The surface that the binder covers on the GSKIP domain-containing protein from Brachycera is built from a helix near the end of the chain, an exposed loop leading into a shorter helix, and the edge of an earlier helix. Every structure and outcome described here is a computed prediction, and none has been measured in an assay.

Target: MENNVNIHPQDEEIIDWRDEAIAIINDVKPHVSEVFISEKLESNNFHIFLNLRTLENRKCCVKVSGSGFQIAGEEYDTTDALTENPEDVFETPYALLTTISEGYVQSFASKLAERMNALA

Starting binder: SLTIEELAKLIPAALSGKRPAKKSYREVARERVRELVEAFEDSDEETKEKMRGLQEIFEEWLSQ

Predicted complex (target, then binder):
Amino acid sequence: MENNVNIHPQDEEIIDWRDEAIAIINDVKPHVSEVFISEKLESNNFHIFLNLRTLENRKCCVKVSGSGFQIAGEEYDTTDALTENPEDVFETPYALLTTISEGYVQSFASKLAERMNALA
Amino acid sequence: SLTIEELAKLIPAALSGKRPAKKSYREVARERVRELVEAFEDSDEETKEKMRGLQEIFEEWLSQ
């Protein structure tokens, strides 16, 4: 039985960054005040930008790429804080949020514990 | 032993990597939590059971 593997669009590994961004948003939105795809900054085959507001009401813009997750700006739709320093790139959105938002850490842990206790 | 909530805080901490990853962030997250749970292999059975439960819930979240 054939499947759609034969219609693979490229000869390289390609991530659909809009689909990835939607998945990231769903993973973290319970633990932030808001998060959404930037409509003003360009997305392409290599990256996409997310606007995010923490539970502490801090805003930032996050660059999402094959390299990981990096603070691009300290306001929505900005890239003026981007650096070339690899130490400024996080492996996961969880790592980024843990660094900038204590409220994220508390919300994440409390919801895990709540779910665990509900299963008992 | 630590409470479920105290143990649950270890999961965000275990996910606090800064190096670029070649895997999807969900694959990285699964790996980090698996490593965390393995670090509790010598703990009492109550703690090990709590950590395995937390891992299962987190992995369920990643599947949604």

The binder has three helices and 64 residues, so higher residue numbers always belong to the target, and lower ones are the binder's unless stated otherwise. Each mutant is made from the running best and compared with it.

What does Ile4Val/Arg19Gly/Lys50Asp do to the starting design? Predicted affinity rises sharply, and this becomes the running best. Val4 keeps isoleucine's contacts with the target's Ala113 and Met116, and Asp50 settles against Met116. In the binder's loop, Arg19 only grazed Val89 and Glu91, whereas Gly19 forms a backbone hydrogen bond with Val89. New backbone bonds also join Leu15 to Ala95 and Ala21 to Ser67. Glycine's flexibility may let the loop lie closer, though the three mutations share the credit.

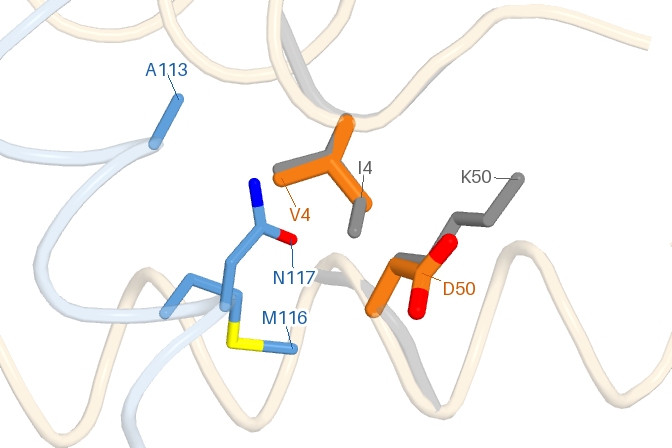
Ile4Val and Lys50Asp beside Ala113, Met116 and Asn117, with old side chains gray, new ones orange and target residues blue. Each close-up shows one of several predicted models, with close polar atoms joined by dashes; the discussion ignores those that don't recur across predictions.

How does Pro12Ala/Gly17Lys fare? Predicted binding is much weaker, so it is set aside. Pro12, in the first helix, rested on the target's Val105 and Phe108, while Ala12 only brushes Thr98 and Val105. Lys17 lies against Glu91 but lacks glycine's backbone bond to it. Either change, or their combination, could be responsible.

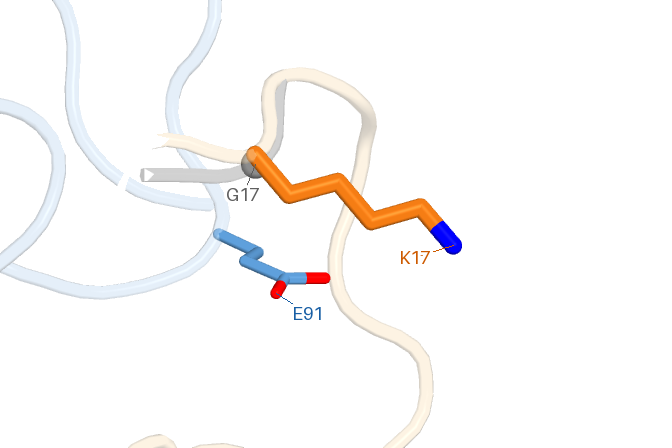
Gly17Lys beside the target's Glu91.

And Glu5Asp/Lys18Leu/Arg26Thr? This is expected to be a far weaker binder, with no reliable placement on the target. In the running best, Glu5 touches Ala113, Lys18 lies on Phe90, and Arg26 forms a salt bridge with the target's Glu20. Threonine cannot supply that charge pairing, but the cause remains unresolved.

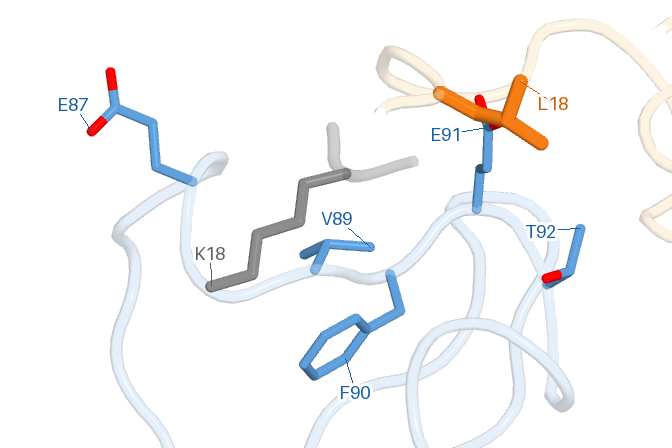
Lys18Leu, overlaid on the earlier design's pose, near the target's Val89, Phe90 and Glu91.

What happens with Gly17Asn alone? Predicted affinity is about the same, and the running best stays. Asparagine touches and hydrogen-bonds to the target's Glu91, apparently an even exchange for glycine's backbone bond.

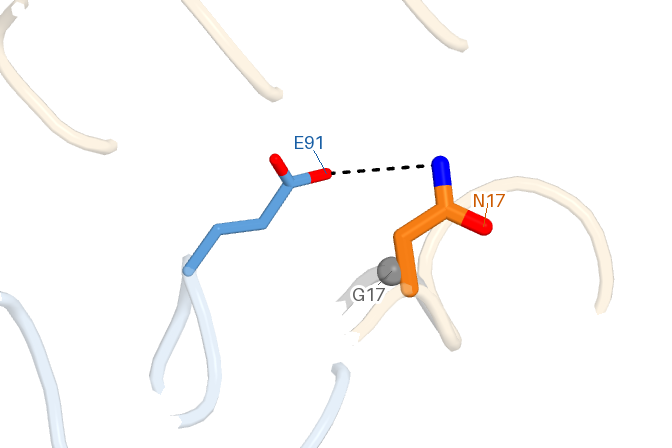
Gly17Asn next to the target's Glu91.

Where does Lys9Leu/Gly17Lys lead? The modelled interface improves, making this the running best. Leu9, in the first helix, gives up lysine's hydrogen bond to Gln106 but stays on Ala109, a small nonpolar patch that plausibly suits it. Lys17 lies against Glu91, whose backbone now bonds with Gly19 instead of Gly17, and Ser16 reaches Thr98.

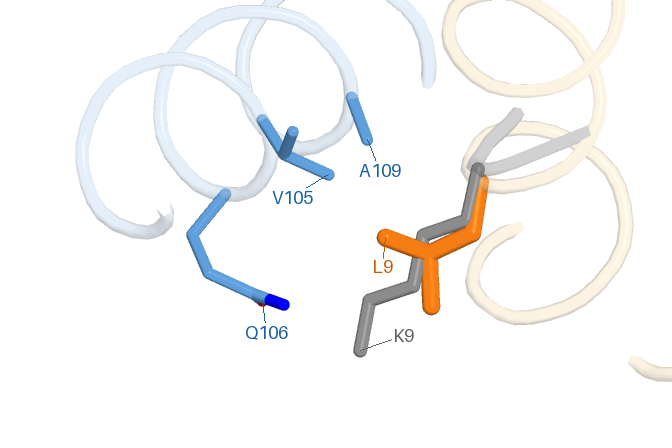
Lys9Leu near the target's Val105, Gln106 and Ala109.

What comes of Pro12Ala/Ser16Ala? Predicted affinity falls steeply, and the mutant is dropped. Ala12 loses proline's contacts with Val105 and Phe108, and Ala16 leaves Thr98, only skimming Ala95. Leu15's backbone bond to Ala95 also disappears, suggesting that the end of the first helix sits less securely.

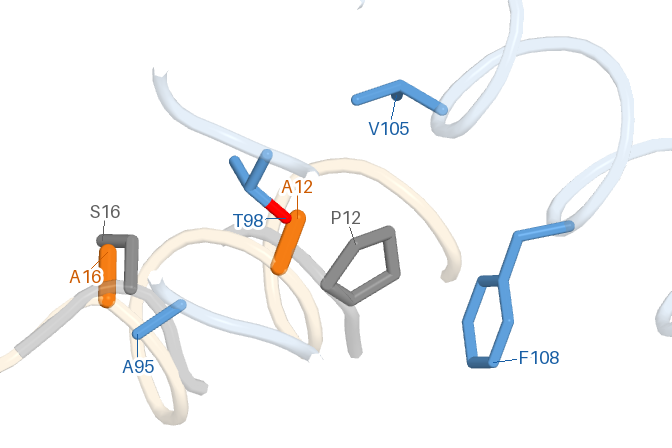
Pro12Ala and Ser16Ala with the target's Ala95, Thr98, Val105 and Phe108.

How about Phe58Tyr, in the third helix? Predicted binding is weaker, so phenylalanine stays. Both rings rest on the target's Phe108, and the contacts do not explain the difference. The added hydroxyl may be costly in nonpolar surroundings.

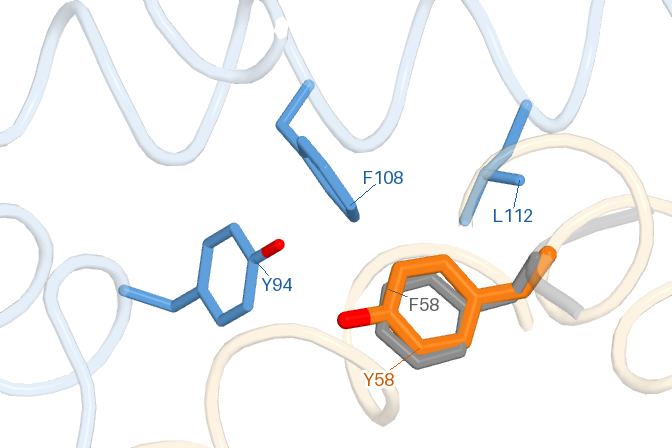
Phe58Tyr among the target's Tyr94, Phe108 and Leu112.

What is the effect of Ser16Glu/Leu54Glu? The modelled interface deteriorates badly, and neither mutation is kept. Glu16 still meets Thr98, and Glu54 still meets Leu112 and Met116. Touching is evidently not enough: a charge against those greasy side chains is probably unfavorable, although Glu16 may also contribute.

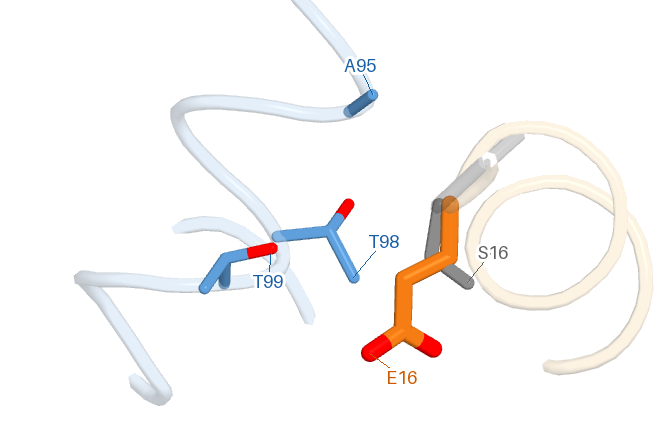
Ser16Glu near the target's Ala95, Thr98 and Thr99.

What does Pro12Ala do by itself? It is expected to be a stronger binder and becomes the running best. Ala12 gives up Val105 but holds Phe108, which Ile11 and Leu15 now also reach, while Ala8 gains Leu112. Alanine favors helices and may let this one seat better. The comparison implicates Ser16Ala in the loss with Pro12Ala/Ser16Ala. This design also differs from the Pro12Ala/Gly17Lys mutant only by Leu9, so leucine there appears to matter greatly in this setting.

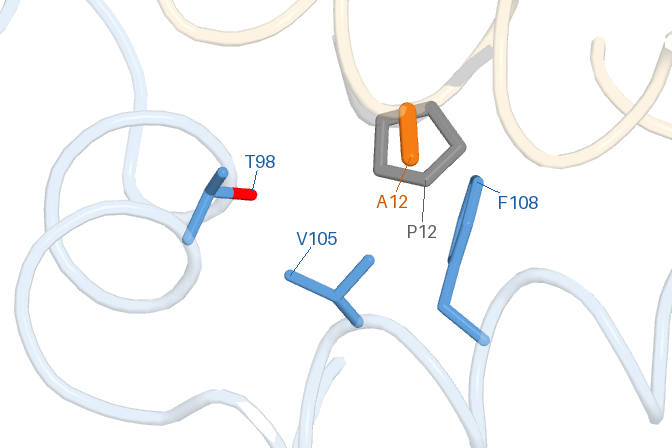
Pro12Ala beside the target's Thr98, Val105 and Phe108.

What follows from Arg32Trp, in the second helix? Predicted affinity drops a long way, and arginine is retained. Tryptophan touches the target's Glu91 but cannot replace the salt bridge, and Lys17 loses its contact with Glu91 too. This acidic residue seems to need a positive partner.

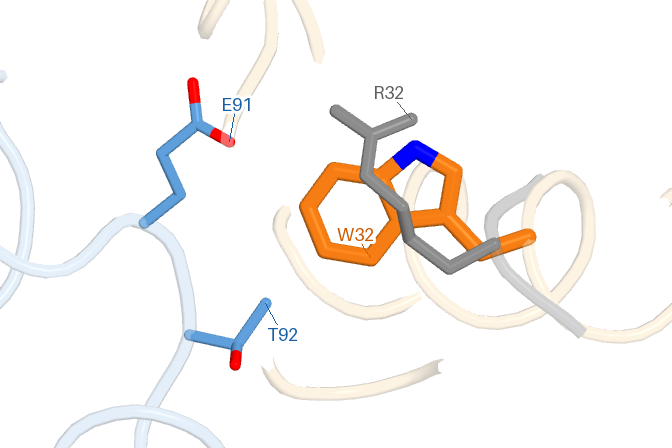
Arg32Trp by the target's Glu91 and Thr92.

How does the loop take Lys18Pro? Predicted binding is far weaker, so Lys18 stays. Lysine lay against the target's Phe90, whereas proline hardly reaches Val89, and Lys17 slips off Glu91. Losing the long side chain and constraining the backbone are both plausible causes.

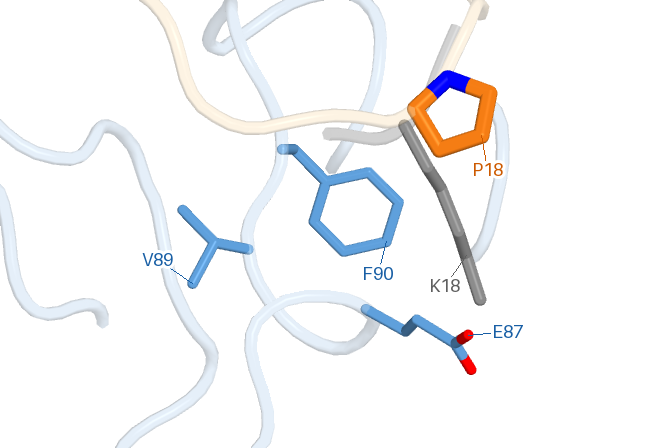
Lys18Pro near the target's Glu87, Val89 and Phe90.

What about Leu2Lys/Asp50Lys? Predicted affinity holds roughly level, and the running best is unchanged. Position 2 has no lasting target contact with either side chain, and position 50 now only grazes Met116 whichever charge it carries. This suggests that Lys50Asp contributed little to the first mutant's gain.

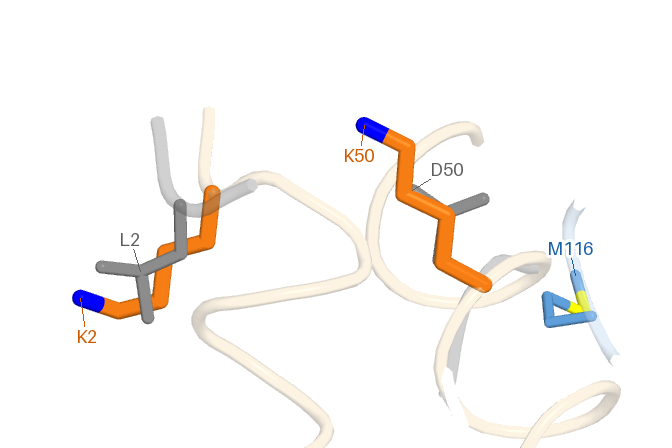
Asp50Lys and Leu2Lys, shown with the target's Met116.

Where does Ala12Ile/Phe58Met leave the design? The modelled interface deteriorates markedly, and the pair is discarded. Ile12 adds Thr98 to its Phe108 contact, but Ala8 and Ile11 lose Leu112 and Leu9 loses Ala109, as though the extra bulk lifts the first helix. Met58 keeps Phe108 but loses the Tyr94 contact that phenylalanine has in the running best, so it may share the blame.

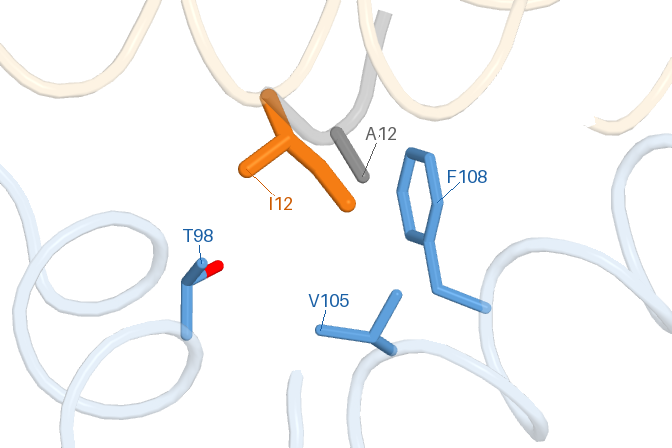
Ala12Ile with the target's Thr98, Val105 and Phe108.

What results from Leu15Thr/Leu54Ile/Ile57Tyr? A much weaker binder is expected, and no trustworthy pose emerges. All three mutations alter central nonpolar contacts: Leu15 with Tyr94 and Phe108, Leu54 with Leu112 and Met116, and Ile57 with Leu112, Arg115, Met116 and Leu119. These sites may be sensitive to shape, but their effects cannot be separated.

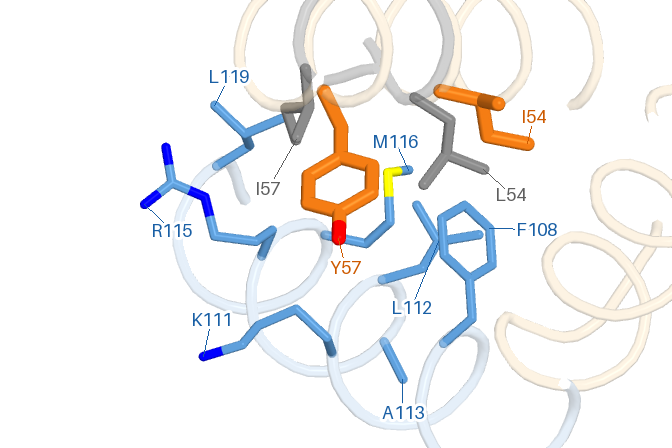
Ile57Tyr and Leu54Ile along the target's Leu112, Arg115, Met116 and Leu119.

How does Leu9Ile/Leu15Ser/Ile57Met compare? Predicted affinity falls heavily, again without a dependable pose. Serine is small and polar, unlikely to fill Leu15's place against Tyr94 and Phe108. The reshaped side chains at position 9, over Ala109, and position 57, over Leu112 and its neighbors, could matter as well.

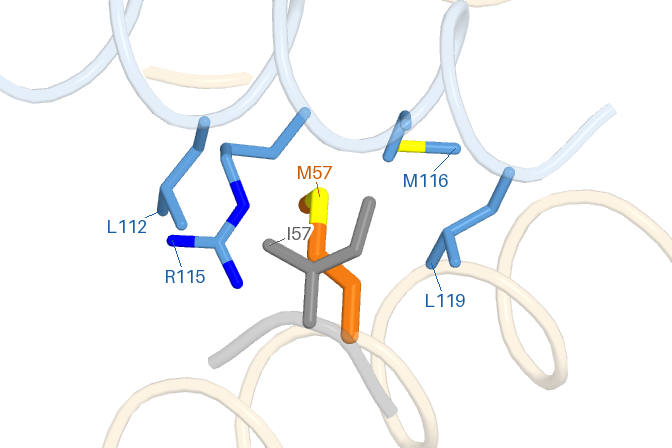
Ile57Met near the target's Leu112, Arg115, Met116 and Leu119.

What does Leu15Tyr/Arg32Leu/Glu49Lys bring? Predicted binding is much weaker, and the binder's position is too uncertain to read contacts from. Leu32 cannot form arginine's salt bridge with Glu91, and tyrosine may be too large for the Leu15 site. Glu49 had only a glancing contact with Met116, making it a less likely cause.

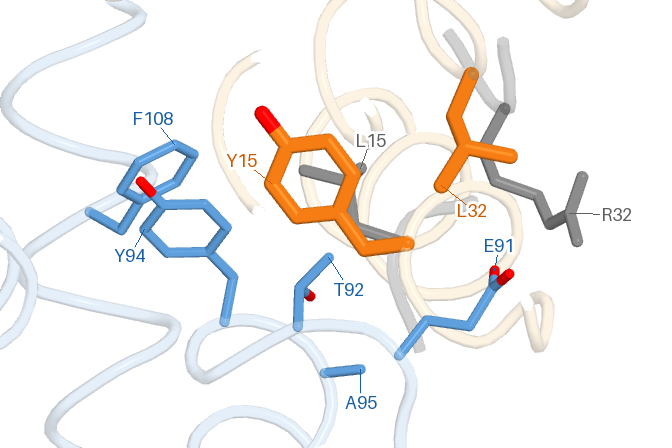
Leu15Tyr and Arg32Leu with the target's Glu91, Tyr94 and Phe108.

And Val4Ile/Leu9Lys/Gly19Glu? Predicted affinity falls sharply, with no convincing pose, so the running best stands. Two mutations restore starting residues, Ile4 by Ala113 and Met116 and Lys9 by Ala109. The third puts an acid where glycine bonds to the backbone of Val89 and Glu91, which could strain the loop or repel Glu91, though this is not tested alone.

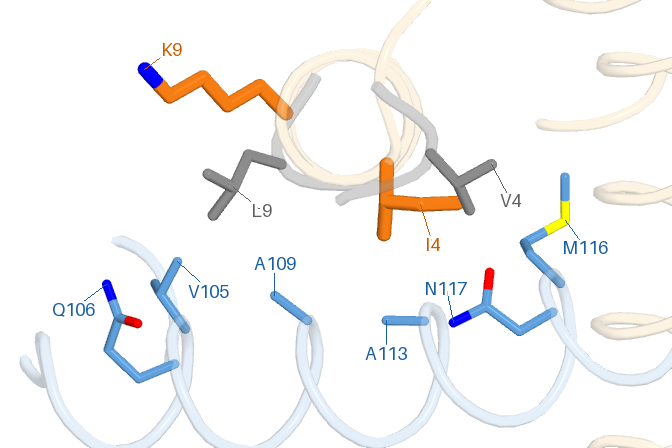
Val4Ile and Leu9Lys along the target's Gln106, Ala109, Ala113 and Met116.

What happens with Ala8Val/Glu49Leu? The modelled interface deteriorates greatly, and it is not carried forward. Val8 meets Ala109 and Leu112 as alanine did, but Leu9 loses Ala109, Ala12 loses Phe108 and Phe58 loses Tyr94. Leu49 makes no stable target contact. A branched side chain wedging the helices apart at position 8 is the likelier explanation.

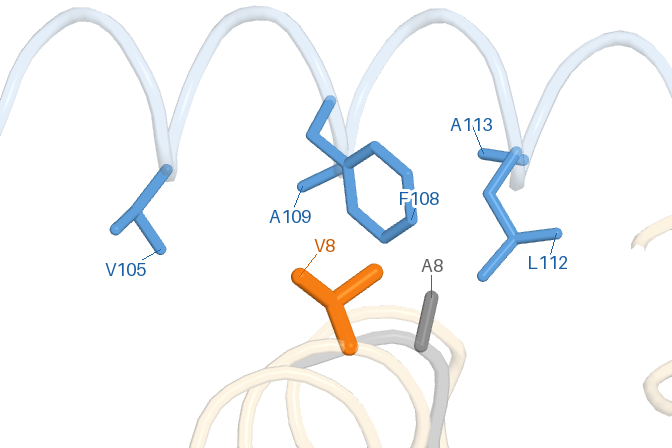
Ala8Val against the target's Phe108, Ala109 and Leu112.

What does Pro20Gln/Asp50Asn change? Predicted binding is essentially unaltered, and the running best remains. The binder's Gln20 rests on Pro86 and Val89, which proline only brushed, but Ala21 loses Glu91. Asn50 stays marginal beside Met116. Added contact at the rim need not bring a gain.

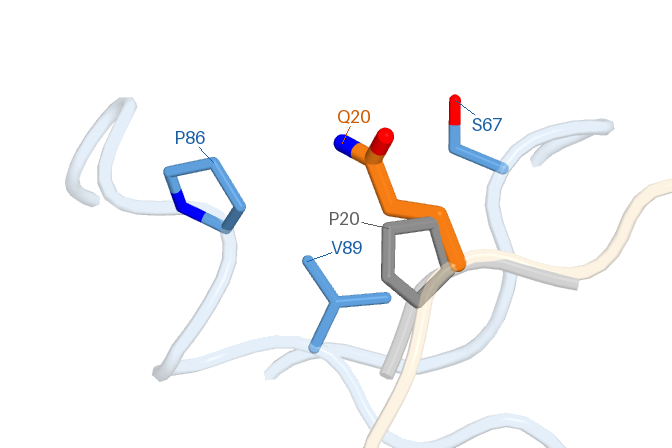
Pro20Gln near the target's Ser67, Pro86 and Val89.

The best design overall carries Ile4Val/Lys9Leu/Pro12Ala/Gly17Lys/Arg19Gly/Lys50Asp. It has a confidently modelled interface and is predicted to bind much more strongly than the starting design.

Best design: SLTVEELALLIAAALSKKGPAKKSYREVARERVRELVEAFEDSDEETKEDMRGLQEIFEEWLSQ

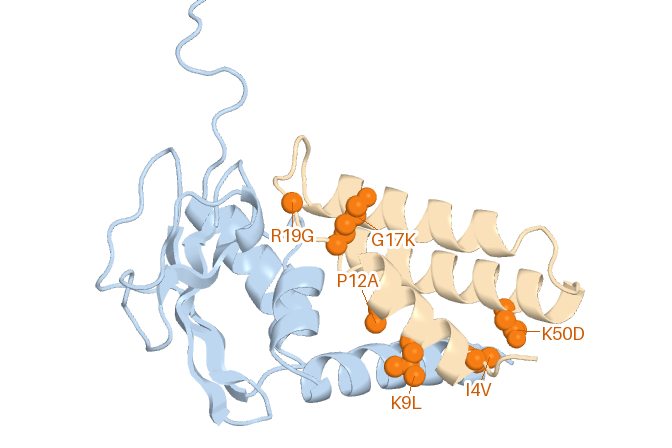
The whole final complex, with the target pale blue, the binder pale orange and the side chains that differ from the start as orange spheres.

Against this target, the predictions favor nonpolar cover for Tyr94, Phe108, Leu112 and Met116, supplied by the binder's Ile11, Leu15, Leu54, Ile57, Phe58 and Trp61. They favor small alanines at positions 8 and 12, where the helices pass closely, with leucine at 9 and serine at 16. Along the target's loop from Val89 to Glu91, they favor backbone bonding through Gly19, the long side chain of Lys18 and the positive charge of Arg32. Tyr25, lying across the target's Ile24, Phe69 and Tyr94, and Glu60, paired with Arg115, also form part of the interface, though neither is varied. Positions 2, 20 and 50 appear tolerant. The changes to avoid are a hydroxyl on Phe58, proline at 18, alanine at 16 and loss of the Glu91 salt bridge, and probably also bulk at 8 or 12, charge at 54 and replacement of Leu15.